# Redesigning a minibinder against beta-aspartyl-peptidase

The target was beta-aspartyl-peptidase from the Bacteroidota/Chlorobiota group, possibly a single domain of the enzyme.

Target sequence: MITRISLLFLISFSAIAQANSDESSIRNLLAKQNKLWNQGDIPGFMAYYNHSEDLKFIGKNGITQGWDATLARYLKSYPNQEAMGQLTFDIIEVDVTASKTAWVIGKWHLARPKLGDVGGHFTLLLKKVKGKWLIFRDHTS

Starting binder sequence: QFPSNRKALMKLLRRLKKLLKRKASGSGVSSSDIRASLSELLYALYNYRKAGGSSSSAADRELYSQIVDYALEVADAARAADDDDDD

In silico complex, binder last:
């Protein structure tokens, strides 16, 4: 009885500790993306997206399928530093829903002194692949 | 190392167009070959932009815009071909 209860508590405690560690890793990933964007590094920003044709990016103009197409879309939408502005993320929720799956809800804002500020919300689906969290779905409005 | 100037960008664009023509004629070019060439073009486009090319002149901005639009079309076509090939 006591051994079974102790094992259940250890498993539950270990799962909670892993979820907290994963949440921190995801928050750090987004902070790194934010920094790379503000350095003008679109390919560096893209490195946290799953590099495959399974990636989907959903934005104002519809669904972009695949990593290369998503990079091209970013290069189209942000052709210079004035368009990129200075990015701020406001992370509303990080939900580690399983050992290798997470959802993020957040807000983004671009400070653009010459072009005017823009911003909106995003939802991300992330999967952990070989110990690394990668974005598989990005719905940004 | 990928080239970052206008001349190198145009060379990569011509190479991609040639590969697409060869693929359409059944010359053994794979969708993977197209995606590799596309990736080279996109990195060259980023480097061209970073060097100030995309924001320098009206002609340079138009060139950038035309190539990025073309790259999006190629990416969509290459992915569609993969879906058919996977069957």
């Amino acid at each position: 009885m006591i051994t079974r209860i102790s094992l259940l508590f250890l498993i539950s405690f270990s799962a909670i500790a892993q979820a907290n560690s994963d949440e921190s890793s995801i928050r750090n990933l987004l902070a790194k993306q934010n920094k790379l964007w503000n350095q003008g590094d679109i390919p560096g920003f893209m490195a946290y997206y799953n590099h495959s044709e399974d990636l989907k990016f959903i934005g104002k103009n519809g669904i972009t399928q695949g990593w290369d197409a998503t990079l091209a879309r970013y290069l189209k939408s942000y052709p210079n530093q004035e368009a990129m502005g200075q990015l701020t993320f406001d992370i509303i929720e990080v939900d580690v829903t399983a050992s290798k799956t997470a959802w993020v809800i957040g807000k983004w804002h671009l400070a653009r002194p010459k072009l005017g500020d823009v911003g909106g919300h995003f939802t991300l689906l992330l999967k952990k692949v070989k110990g690394k969290w990668l974005i598989f779905r990005d719905h940004t409005s | 190392q990928f080239p970052s100037n206008r001349k190198a960008l145009m060379k990569l664009l011509r190479r991609l167009k040639k590969l697409l023509k060869r693929k359409a004629s059944g010359s053994g070019v794979s969708s993977s070959d197209i995606r590799a060439s596309l990736s080279e073009l996109l990195y060259a486009l980023y480097n061209y932009r970073k060097a100030g090319g995309s924001s320098s002149s009206a002609a340079d901005r138009e060139l950038y815009s035309q190539i990025v639009d073309y790259a999006l079309e190629v990416a969509d076509a290459a992915r569609a071909a993969d879906d058919d090939d996977d069957d």

All structures and binding effects described here were predicted by computer, not measured in the laboratory.

1. The first design combined R35->L, R49->I and A75->E in the binder. R35 had rested against target E53, and A75 against target A69. R49 had touched target P79 and hydrogen-bonded to the backbone of target Y78. The modelled interface deteriorated sharply, and the starting design remained the incumbent. No reliable binding position emerged. Isoleucine cannot replace arginine's hydrogen bond, and the mutations together made the binder more negative opposite acidic target residues, but their effects could not be separated.

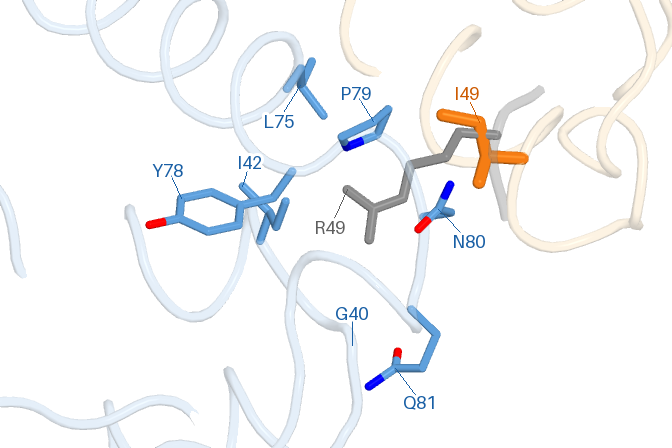
Binder R49->I laid onto the earlier pose near target Y78 and P79, with the old side chain gray, the new one orange and target residues blue. Only one of the repeated predictions is pictured each time, with dashes for its possible hydrogen bonds; the discussion ignores those that don't recur across predictions.

2. The binder received K7->R and Y46->S. K7 had made no consistent contact, whereas Y46 had touched target P43 and L75 and hydrogen-bonded to the backbone of target G40. The pair was predicted to strengthen binding, and this design became the incumbent. R7 stayed off the target, and S46 kept the P43 contact. Binder L45 now reached target L75, while binder R49 moved its hydrogen bond from the target's Y78 backbone to that of G40. Removing the bulky ring may have let its neighbours settle closer, although neither mutation was tested alone.

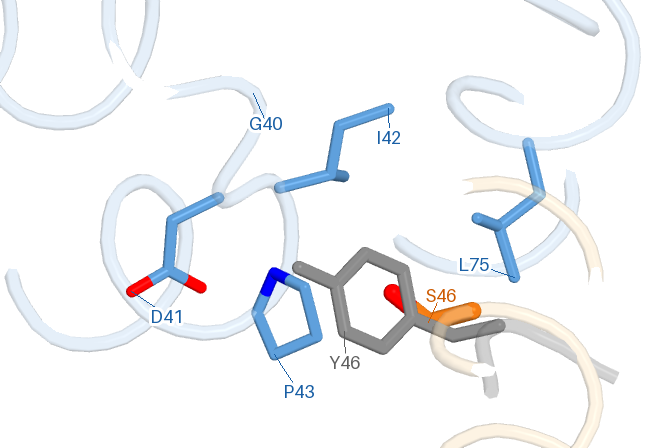
Binder Y46->S beside target G40, P43 and L75.

3. Next came L45->F and R49->D. Binder L45 had lain against target L75, and binder R49 had touched target I42 and P79 while bonding to the G40 backbone. Predicted binding weakened greatly, so design 2 was kept. The complex could not be modelled with confidence. Aspartate is short and cannot donate a hydrogen bond to a backbone carbonyl, and phenylalanine may also have crowded the target.

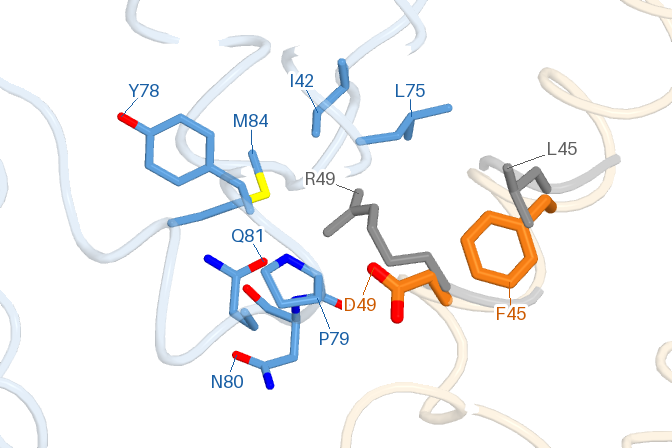
Binder R49->D and L45->F laid onto the earlier pose near target I42, L75 and P79.

4. L42->F and V68->L enlarged two hydrophobic binder residues. L42 had fitted against target D68, L71 and A72, and V68 against target L75 and K76. The modelled interface deteriorated severely, and both mutations were discarded. The binder's placement became uncertain. Because both positions faced the same target helix, the extra volume plausibly prevented a close approach.

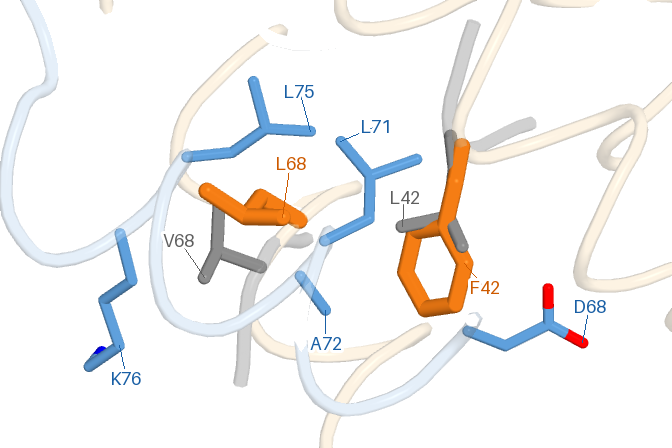
Binder L42->F and V68->L facing target D68, L71, A72, L75 and K76.

5. This design carried L45->R and R49->N, replacing the binder leucine beside target L75 and the arginine that reached target G40, I42 and P79. It was predicted to bind far more weakly than the incumbent and was set aside. No dependable complex was obtained. Asparagine can donate hydrogen bonds but lacks arginine's reach, and R45 would bring a charge to a hydrophobic contact. Either could have contributed.

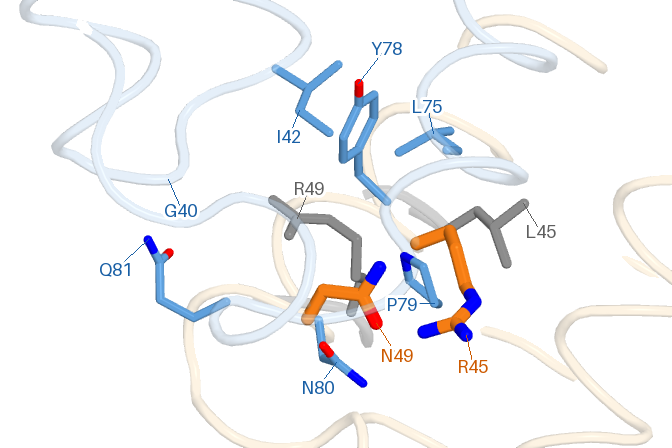
Binder R49->N and L45->R laid onto the earlier pose near target G40, L75 and P79.

6. L42->V shortened the binder residue that met target D68, L71 and A72, while L72->W enlarged the one that met target A69 and A72. A large deterioration of the modelled interface followed, leaving the incumbent unchanged. The binder had no well-defined position on the target. Valine may have left a gap, or tryptophan may have been too large for the site.

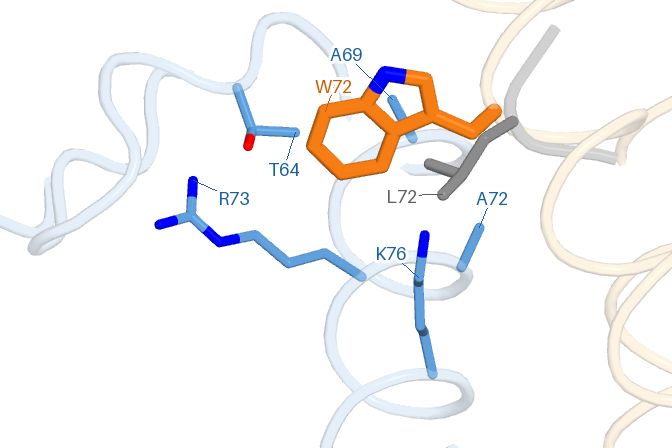
Binder L72->W near target A69, A72, R73 and K76.

7. S46->Y restored the binder's original tyrosine beside target P43. It came with L72->Q, at a residue touching target A69 and A72, and A75->F, at one touching target A69. Together they were predicted to weaken binding drastically, and none was retained. The docking was too uncertain to assign contacts. Since Y46 had been compatible with the starting interface, suspicion fell more on the polar glutamine and bulky phenylalanine opposite the target's alanines.

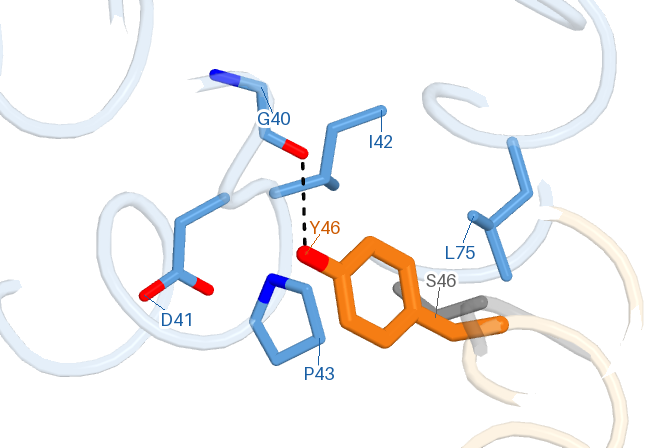
Binder S46->Y beside target G40, P43 and L75.

8. The mutations were R35->K and L38->Y. Binder R35 had only grazed target E53 and D68, and binder L38 had leaned on target D68. The modelled interface deteriorated markedly, so design 2 stood. K35 brushed D68 alone, and Y38 still touched D68. On the neighbouring helix, binder L72 lost target A69 and binder R79 lost target Q65. The larger ring may have levered that helix away, though the change to lysine could also have mattered.

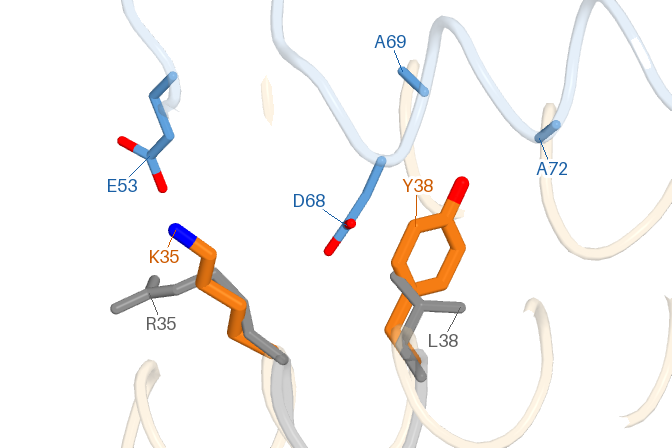
Binder L38->Y and R35->K near target E53, D68 and A69.

9. Y43->I, N47->Y and G52->A were introduced together. Binder Y43 had touched target P43, while N47 and G52 had made no lasting contact. The modelled interface improved, and this design became the incumbent. I43 touched both P43 and W67 of the target. Y47 lay against target P43 and D41 and hydrogen-bonded to D41, while A52 remained out of contact. Binder R35 gained a salt bridge to target E53, and binder L42 reached target L75. These gains apparently outweighed the loss of binder L45's contact with target L75, R49's with target I42, and S54's hydrogen bond to the target's P79 backbone. Tyrosine seemed well suited to position 47, offering a ring to the proline and a hydroxyl to the aspartate, but the credit belonged to the set.

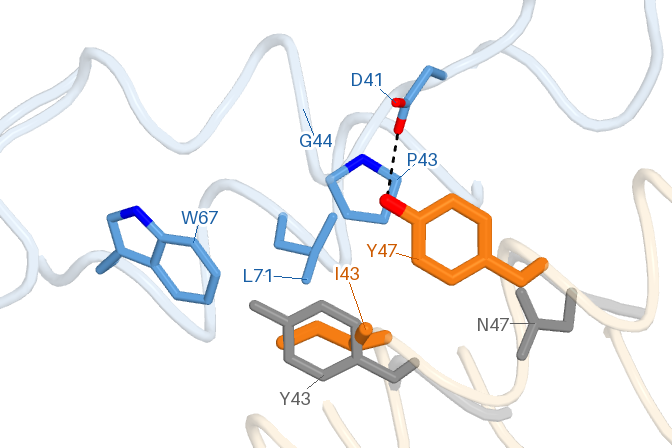
Binder Y43->I and N47->Y beside target D41, P43 and W67.

10. V68->L was paired with L72->F. Binder V68 had contacted target L75 and K76, and binder L72 had contacted target A72 and R73. Binding was predicted to weaken greatly, and design 9 stayed in place. Both new residues kept those partners, with L68 adding target A72 and F72 adding target K76, but binder L42 lost target L75. More contacts at the mutated positions thus did not make a better interface, perhaps because the added bulk displaced a neighbour.

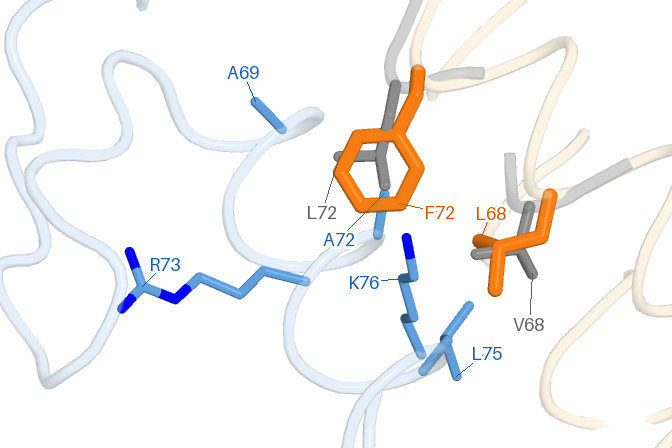
Binder L72->F and V68->L against target A72, R73, L75 and K76.

11. R35->D, L42->P and Y47->E all fell on the binder's second helix. R35 had formed the salt bridge with target E53, L42 had touched target D68, L71, A72 and L75, and Y47 had engaged target D41 and P43. The modelled interface deteriorated profoundly, and the design was dropped. No credible binding arrangement was found. Each mutation carried a likely cost: D35 and E47 would face target residues of like charge, and proline disrupts helices.

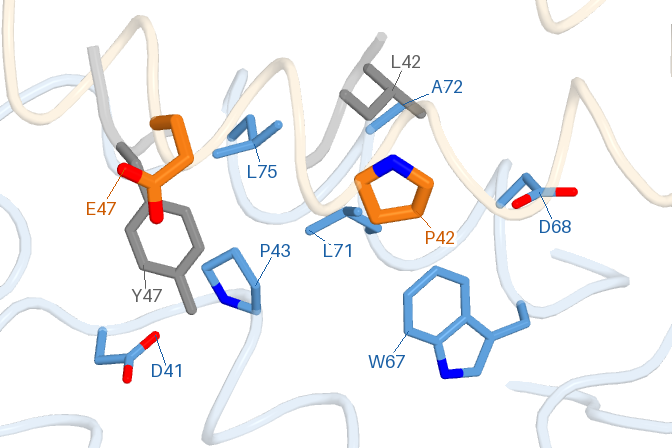
Binder L42->P and Y47->E laid onto the earlier pose near target D41, P43, L71 and L75.

12. L72->F was combined with A75->I. Binder L72 had met target A72 and R73, and binder A75 had met target A69. Predicted binding was essentially unchanged, and the incumbent was kept. F72 additionally reached target K76 and I75 reached target D68, while binder L42 lost target D68 and binder S46 lost target L75. Gains and losses seemed to cancel. That phenylalanine was tolerated here pointed to V68->L as the main liability in design 10.

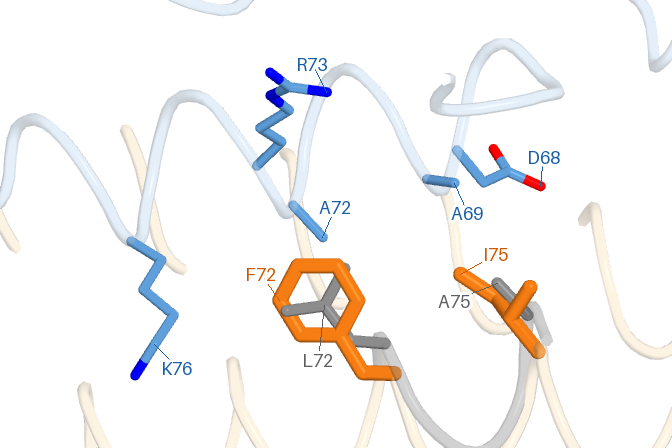
Binder L72->F and A75->I along target D68, A69, A72 and K76.

13. The binder took K18->R, E62->R and V68->L. Of the original residues, only V68 had consistently touched the target, at L75 and K76. The modelled interface deteriorated steeply, and nothing was carried forward. Neither arginine engaged the target. As in design 10, L68 added target A72 while binder L42 lost target L75, suggesting that leucine at 68 interfered with the seating of the adjacent helix.

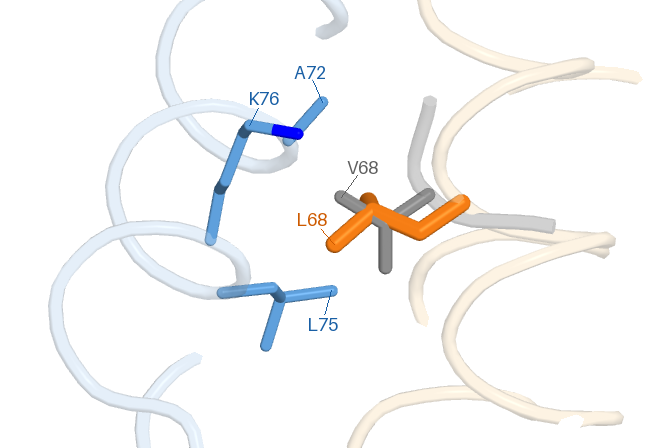
Binder V68->L against target A72, L75 and K76.

14. K18->R and D84->A altered binder residues with no regular contacts, and A75->I altered the one beside target A69. The combination was predicted to weaken binding and was not adopted. R18 and A84 stayed clear of the target, and I75 touched only A69. Farther away, binder I43 lost target P43, and binder Y47 lost its contact and hydrogen bond with target D41. Isoleucine may have tilted the binder, but it had been tolerated in design 12, so the cause remained unclear.

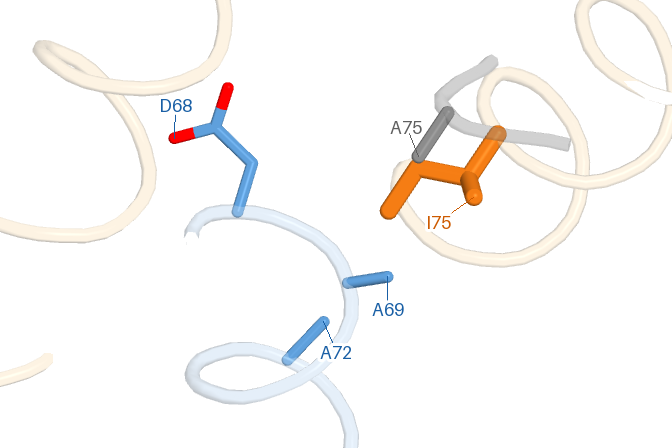
Binder A75->I near target D68, A69 and A72.

15. Q1->N and D33->T, at binder positions without persistent contacts, accompanied L72->F, where leucine had touched target A72 and R73. The modelled interface held about level, and design 9 remained the incumbent. N1 and T33 did not engage the target, and F72 kept leucine's partners. Binder V68 gained target A72, while binder S46 lost target L75. Phenylalanine again appeared acceptable without offering an advantage.

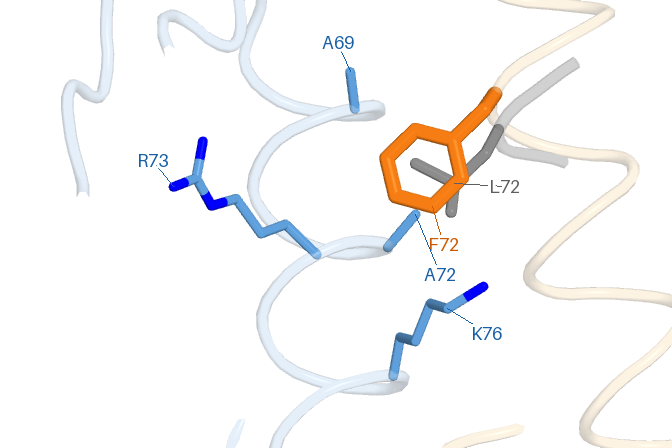
Binder L72->F beside target A72, R73 and K76.

16. This design combined I67->L, V68->L and A75->I. Binder I67 had lacked a stable contact, V68 had touched target L75 and K76, and A75 had touched target A69. Predicted binding weakened severely, and the mutations were rejected. L67 stayed off the target, and I75 kept A69. Once more, L68 added target A72 as binder L42 lost target L75. Binder I43 also lost target P43, and binder Y47 lost its hydrogen bond to target D41, as in design 14. The recurring pattern implicated leucine at 68, possibly compounded by isoleucine at 75.

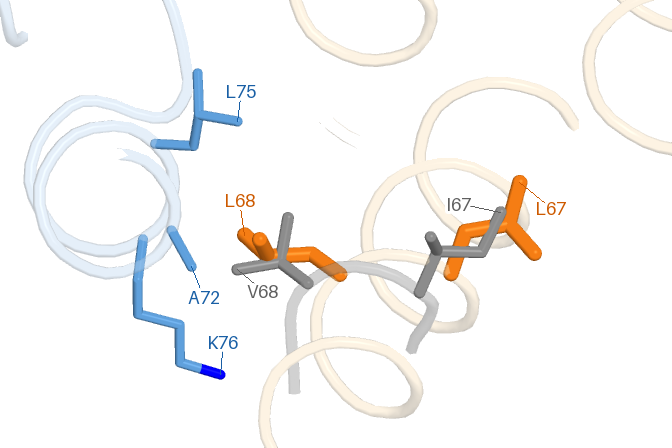
Binder V68->L and I67->L, with target A72, L75 and K76.

Design 9 was the best overall, carrying K7->R, Y43->I, Y46->S, N47->Y and G52->A. Its interface was modelled with confidence and was predicted to be far better than that of the starting design.

Final binder sequence: QFPSNRRALMKLLRRLKKLLKRKASGSGVSSSDIRASLSELLIALSYYRKAAGSSSSAADRELYSQIVDYALEVADAARAADDDDDD

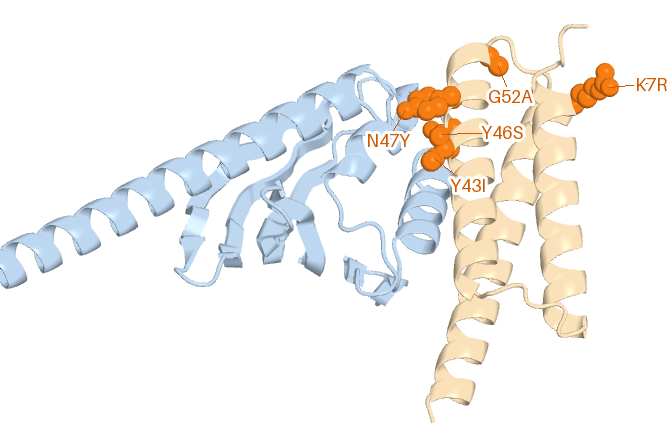
The final complex, with the target pale blue, the binder pale orange and side chains that differ from the start as orange spheres.

The predictions favored closely fitted hydrophobic side chains along the target helix from D68 to K76: leucine at binder 38 and 42, valine at 68, leucine or phenylalanine at 72, and alanine at 75. Around target P43, they favored the combination of isoleucine at binder 43, a small serine at 46, and tyrosine at 47 to hydrogen-bond with target D41. Polar contacts bordered this core. Binder R35 and R79 formed salt bridges with target E53, and binder D69 with target K76. Binder S39 hydrogen-bonded to target H51 and D68, and binder R49 to the backbone of target P79.

The clearest thing to avoid was leucine at binder 68, since every design containing it was predicted to be far worse. The same held for designs that replaced L42, R35 or R49, although these always carried other mutations. The predictions therefore favored keeping that leucine and those long arginines, placing no acidic residues opposite target D41 or E53, and not adding bulk to the core merely to gain contacts.